Interviewer: The target is a restriction endonuclease from Nocardia, possibly just one domain of it: MLVSAARYARYWLRRRRVERAQDHLRAVLPFHSMDDKQFEHALASLCRSAGCRDVEVSGGAGDRGADVVATTADGRRLIVQAKRYSINRAVGDREMQQFVGGISTWHSYDVAVLITTSRFTRSARQTAERTGIRLVDNTTLAKWNAGTIPAPWT

The starting minibinder is: VTLAQIRMRAEFIADYAKALVDEIKKPDPADSEEEKAERRSALADDIAAAIEILIEDIEEYEEQVRRGGGGDDA

Backbone model:
């Protein structure tokens, strides 16, 4: 009796974990089928939905490491870089240092966010902590797009 | 649903499976044992979820085939 109840509870807890993963995976799968420019425009759309104004996507000209720029609802200058990688390719410290170097030439920004469809290495996360860069990996992007967490600059 | 979409879904599952293999073979040495275990579990959950989505897509495709073929049986 107690063994059967415990097995039943464990089965249903696992089912709920998988169902939540399924919901978030459905929210992120479209990004994995986009090309880089489509991904940037999708992120711009997310920024607009979060209340950002003056949202611009880079037209291919160098803009010092930013793919999307915007003004948040509370008036902060937002800079976003997008790395549409397969889940097998992590964003490492090299990419992080390149982003840091690029955005350091901006005269006025308040929030910098790096968004990927993959994950960040530990060294990349450590660099982001030291520099104040906000990170959005595949799981966080899924949750943000699904509406279960607020925008990454909040 | 098309066979090309089903193929892309299967390729996505393969990518996640490879990510789990890589996590086991080459874990980030800075991660704690608990962090490593959580990442393995999260990848397993994602693989399970992706397989269920694939199964739904396959069922939909085969329904479409039956509907097109089933109406022509005479």
């Amino acid at each position: 009796m107690l063994v059967s109840a415990a097995r039943y509870a464990r089965y249903w807890l696992r089912r709920r974990r998988v169902e939540r993963a399924q919901d978030h995976l459905r929210a992120v799968l479209p990004f994995h089928s986009m090309d880089d420019k489509q991904f940037e425009h999708a992120l711009a759309s997310l920024c607009r939905s979060a209340g950002c104004r003056d949202v611009e996507v880079s037209g291919g000209a160098g803009d010092r490491g930013a793919d999307v720029v915007a003004t948040t609802a509370d008036g902060r200058r937002l800079i976003v870089q997008a790395k549409r990688y397969s889940i097998n390719r992590a964003v490492g410290d090299r990419e992080m240092q390149q982003f840091v170097g690029g955005i350091s030439t901006w005269h006025s920004y308040d929030v910098a966010v790096l968004i990927t469809t993959s994950r960040f290495t530990r060294s990349a996360r450590q660099t982001a902590e030291r520099t104040g860069i906000r990170l959005v990996d595949n799981t966080t992007l899924a949750k943000w797009n699904a509406g279960t967490i607020p925008a990454p600059w909040t | 649903v098309t066979l090309a979409q089903i193929r892309m879904r299967a390729e996505f599952i393969a990518d996640y499976a490879k990510a789990l293999v890589d996590e086991i073979k080459k874990p980030d040495p800075a991660d704690s044992e608990e962090e490593k275990a959580e990442r393995r579990s999260a990848l397993a959950d994602d693989i399970a979820a992706a397989i269920e989505i694939l199964i739904e897509d396959i069922e939909e495709y085969e329904e479409q085939v039956r509907r097109g073929g089933g109406g022509d049986d005479a």

Designer: All structures and effects on binding here come from computation, not from experiment.

Interviewer: The first mutant of the binder carries D31E, D45N, D46N and A49S. Good or bad for predicted binding?

Designer: Very bad. The mutant cannot be placed on the target with confidence. In the start, the binder's second helix uses D45 for a salt bridge to target R17 and A49 to sit against target A21 and Q22, while D46 and loop residue D31 make only glancing contact. Removing charge or adding a polar group in a snug spot could hurt, but no single mutation can be blamed. The start remains the template, our best design so far.

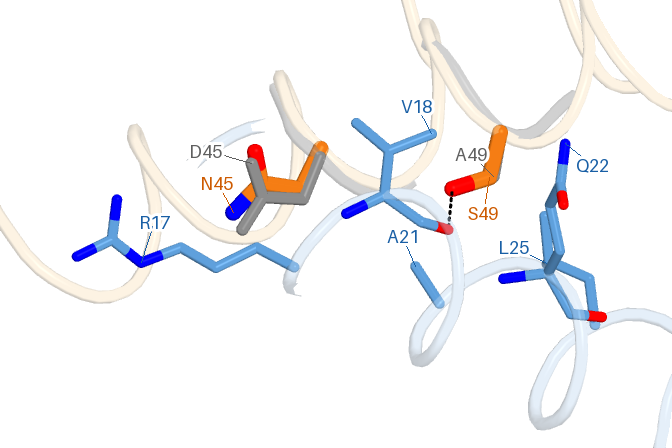
A49S and D45N near target R17, V18, A21, Q22 and L25, with old side chains gray, new ones orange and target residues blue. Dashes in these pictures mark polar contacts in a single prediction; the text counts only contacts that most of the models share.

Interviewer: Say whether A49L alone raises predicted binding.

Designer: It doesn't; it lowers it sharply, again leaving no reliable binding mode. Alanine lies directly against target A21 and Q22, so there is probably no room for leucine between the helices.

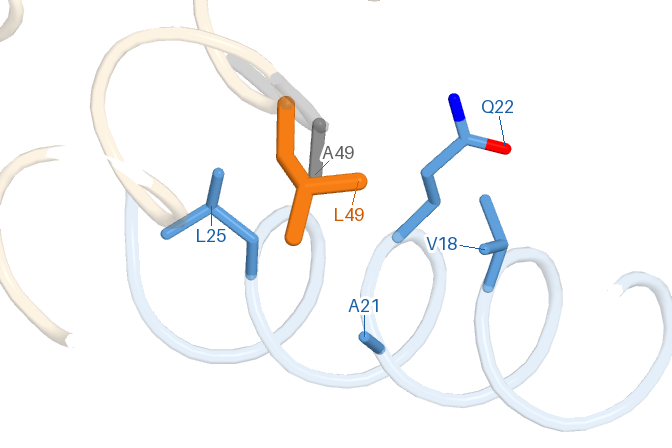
A49L beside target V18, A21, Q22 and L25.

Interviewer: Is modelled binding enhanced by D15E?

Designer: No, essentially unaltered. In the binder's first helix, D15 hydrogen-bonds to target N88, whereas the longer glutamate only brushes the target's S86–N88 loop. Elsewhere, binder S41 gains a hydrogen bond to target R17. The template stays.

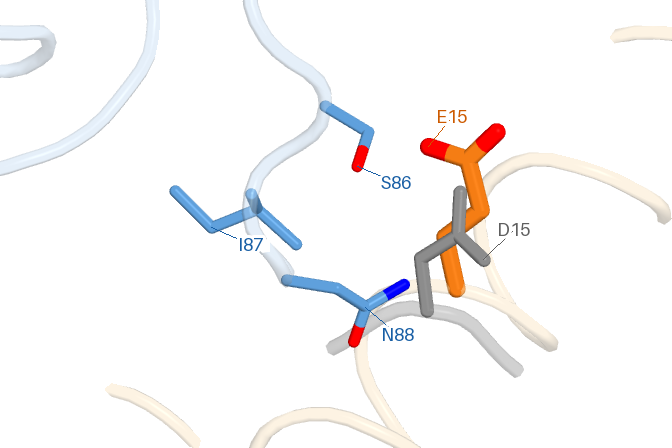
D15E beside target S86, I87 and N88.

Interviewer: Is Y16R expected to be good or bad for binding?

Designer: Bad. Binder Y16 rests against target I87 and hydrogen-bonds to target N138, while arginine finds no lasting partner. The binder shifts, bringing its F12 onto target I87 but pulling its R9 off target L29 and its A30 off target R122. An aromatic ring probably suits this nonpolar spot better than a flexible, charged chain.

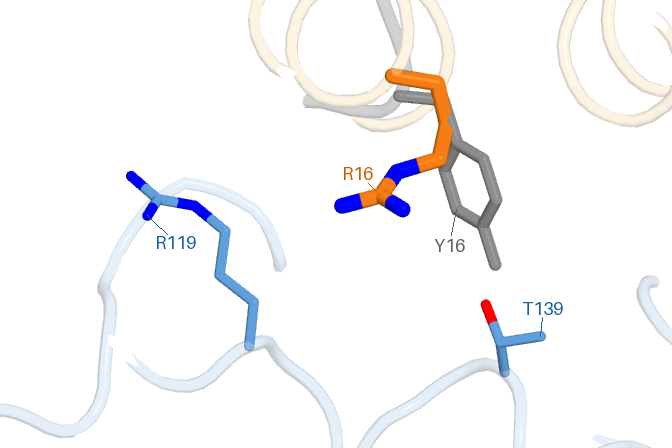
Y16R near target R119 and T139, with the old binder laid onto the new pose.

Interviewer: Say whether D46H raises computed binding.

Designer: It does, and this mutant becomes the template. Aspartate hardly reaches target A21 and L25; histidine lies against both and hydrogen-bonds to target H24. Its ring plausibly covers nonpolar surface while still offering a polar partner. The bond from binder S41 to target R17 also appears.

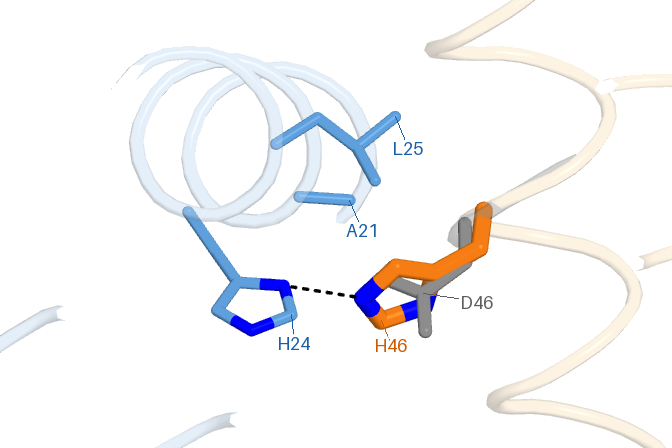
D46H beside target A21, H24 and L25.

Interviewer: Does D15S enhance predicted binding?

Designer: No, it is essentially unaltered, so the template stays. Here D15 leans on target I87, while serine only grazes I87 and N88, and binder A30 loses contact with target R122. Since glutamate is also tolerated, the exact side chain seems to matter little.

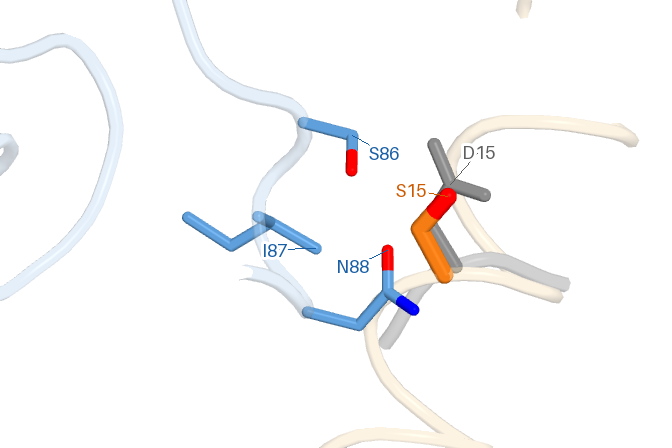
D15S beside target S86, I87 and N88.

Interviewer: Good or bad for modelled binding: M8S?

Designer: Neither good nor bad. Methionine in the binder's first helix touches target S33, and serine keeps no stable contact. That contact apparently contributes little, and the template is unchanged.

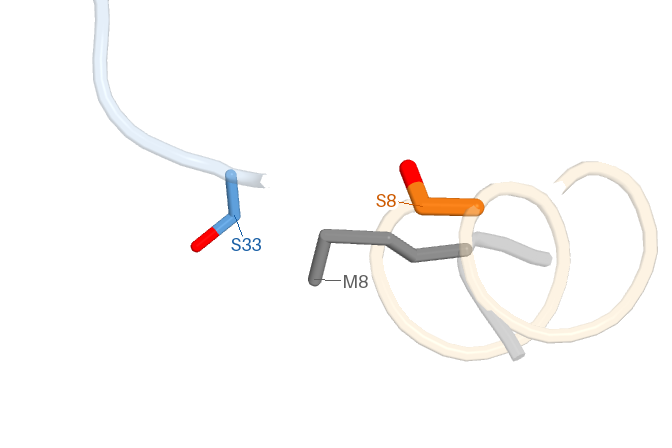
M8S beside target S33.

Interviewer: Say whether R9K, R39Q, A48L and A50K together raise predicted binding.

Designer: They don't; they lower it greatly. Binder position 9 loosens its hold on target L29, and position 48 leaves target V18 to graze R17. Binder Q39 removes a like-charge pairing with target R119, and binder K50 gains a hydrogen bond to target H24 and contact with L25. But the whole binder shifts: its F12 finds new partners while its M8, Y16 and S41 lose contacts. The new interactions apparently fail to compensate, though no culprit is isolated.

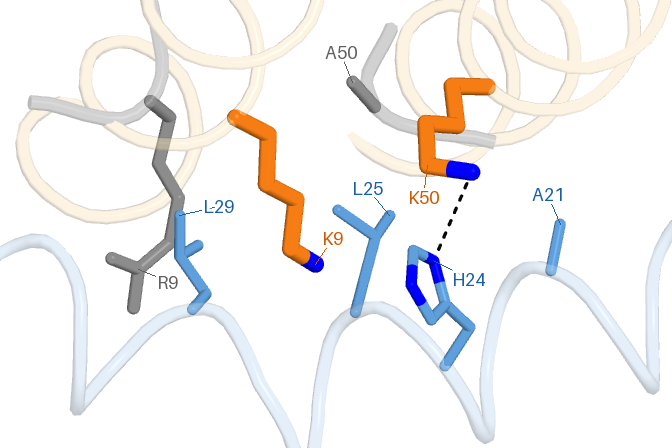
A50K and R9K near target A21, H24, L25 and L29.

Interviewer: Is computed binding enhanced by M8S, F12V, A30L and A48I together?

Designer: Yes, enhanced, and all four enter the template. Binder S8 only skims target H32 and S33. Binder F12 spans target L25, L29 and H32, whereas valine concentrates on L29. Binder L30 keeps contact with target R122 but loses a backbone hydrogen bond, and I48 stays against target V18. Elsewhere, binder I53 reaches target L29 and binder D28 forms a salt bridge with target R122. The helices may seat better, but credit cannot be assigned; M8S alone is neutral.

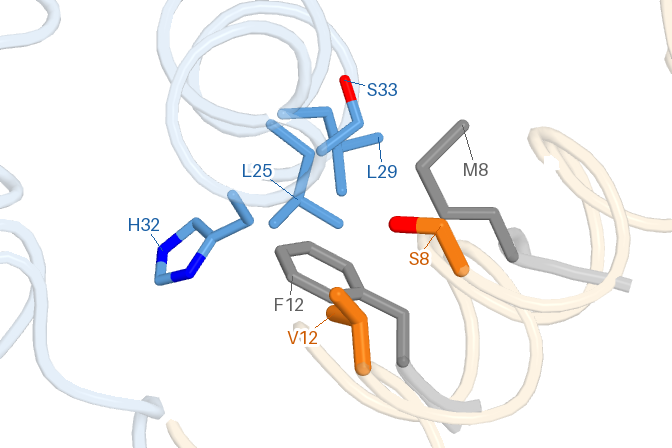
F12V and M8S near target L25, L29, H32 and S33.

Interviewer: Is S41E predicted to be good or bad for binding?

Designer: Neither. In the binder's second helix, a hydrogen bond to target R17 becomes a salt bridge with added side-chain contact. Binder E38 and D45 already pair with that arginine, so another acid may add little. The template keeps serine.

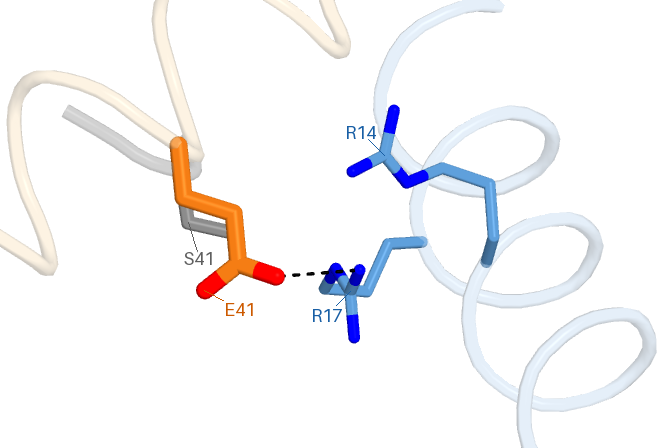
S41E beside target R14 and R17.

Interviewer: Say whether D15E, D31E, D45E and E52D raise modelled binding.

Designer: They don't; they lower it, although every charge is preserved. Binder E15 gains a hydrogen bond to the backbone of target I87, and E45 keeps its salt bridge to target R17 while adding contact with V18. However, the shorter D52 loses its salt bridge to target R15, retaining the hydrogen bond to Q22. Binder positions 31 and 28 both lose salt bridges to target R122, and binder K18 leaves target N88. An acid's reach may matter as well as its charge, though the individual effects are unresolved.

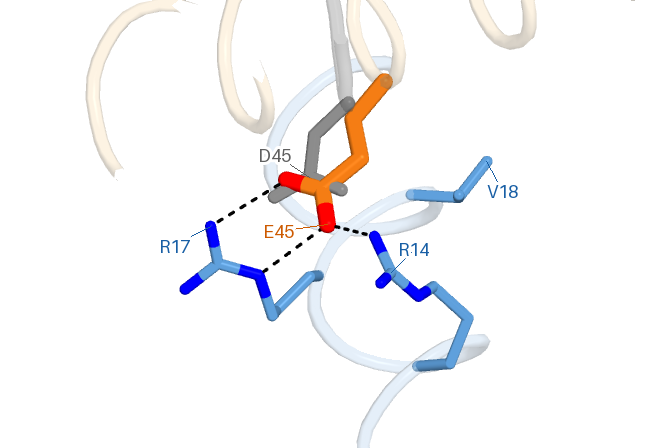
D45E beside target R14, R17 and V18.

Interviewer: Is expected binding enhanced by K26N?

Designer: No, essentially unaltered. Neither side chain at this binder loop position engages the target consistently, and the template stays.

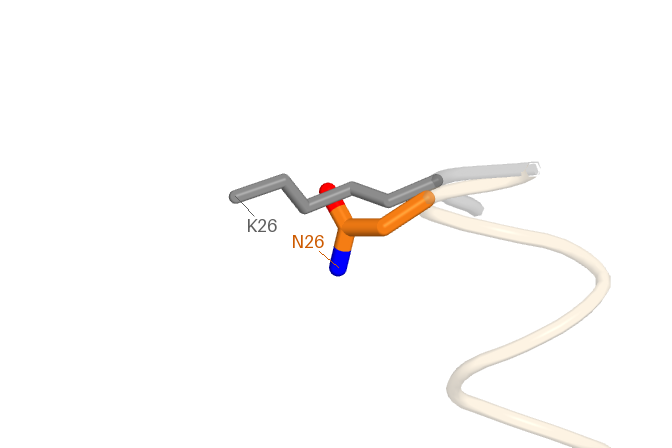
K26N, with no target residue close enough to be drawn.

Interviewer: Good or bad for computed binding: A42V?

Designer: Neither good nor bad. Alanine and valine alike only brush target R17 from the binder's second helix, so the extra bulk seems to find nothing useful. It is not kept.

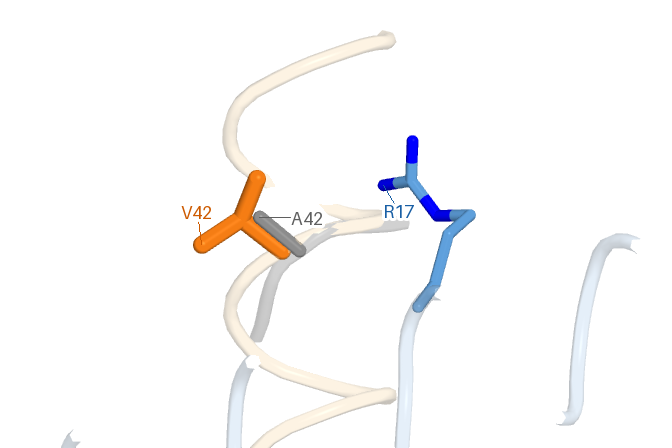
A42V beside target R17.

Interviewer: Say whether D15T, A19Q, E38Y and S41Y raise predicted binding.

Designer: They don't; they lower it severely, and no trustworthy complex emerges. In the template, binder D15 and A19 lie against target I87 and N88, while binder E38 and S41 hold target R17 by a salt bridge and a hydrogen bond. Larger side chains at 19, 38 and 41 could crowd these two patches, but that is only an inference.

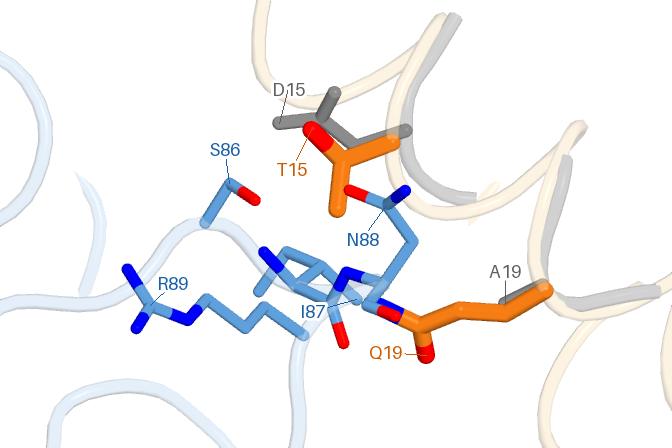
D15T and A19Q near target S86, I87, N88 and R89, with the mutant laid onto the earlier design's pose.

Interviewer: Is modelled binding enhanced by E38L, S41D, D45N and E56V?

Designer: No, essentially unaltered, so the template stays. Binder positions 38 and 45 give up salt bridges to target R17, and 56 loses its bridge to target R26. Meanwhile binder D41 pairs with target R14 and R17, and N45 hydrogen-bonds to R14 and touches V18. Gains may offset losses, suggesting that the acid facing these arginines can move along the helix.

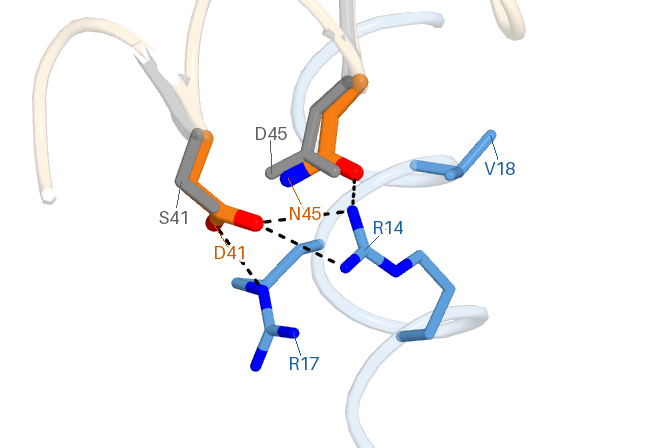
D45N and S41D near target R14, R17 and V18.

Interviewer: Good or bad for predicted binding: D28Y?

Designer: Good, and it is kept. This binder loop residue gives up its salt bridge to target R122, and tyrosine has no consistent target contact. Binder D15 gains a backbone hydrogen bond to target N88, and binder D45 touches target V18. Yet binder K18 and A19 leave target N88, and binder L30 leaves target R122. These contacts don't clearly explain the improvement.

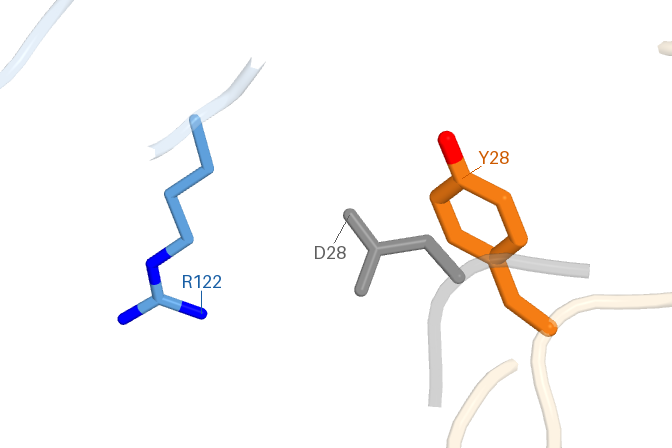
D28Y near target R122.

Interviewer: Which design is best overall?

Designer: That last mutant, carrying M8S, F12V, D28Y, A30L, D46H and A48I. It is predicted to bind far better than the start, with a confidently modelled interface: VTLAQIRSRAEVIADYAKALVDEIKKPYPLDSEEEKAERRSALADHIIAAIEILIEDIEEYEEQVRRGGGGDDA

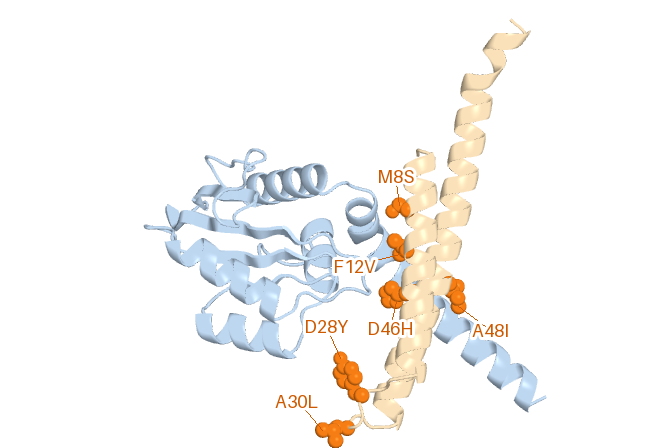
The final complex, with the target pale blue, the binder pale orange and side chains that differ from the start as orange spheres.

Interviewer: What does this target want from a binder?

Designer: The predictions favor two helices covering the target's helical stretch from R14 to S33. At the centre, they favor a small alanine at binder position 49 against target A21 and Q22, and histidine at 46 to reach target A21, H24 and L25. Nonpolar binder residues surround these: I48 on target V18, and V12 and I53 on target L29, which binder R9 also touches. The aromatic ring of binder Y16 covers target L25 and I87.

Along the edge, the favored design sets acids opposite arginines: binder E38 and D45 near target R17, E52 by R15 and E56 by R26. Some can be traded or moved, and an extra one brings no predicted gain. Binder positions 8, 15, 26, 41 and 42 tolerate the single mutations tried, and a salt bridge from 28 is dispensable.

The predictions argue against bulk at binder position 49 and arginine at 16. They also caution against treating aspartate and glutamate as interchangeable across several sites at once.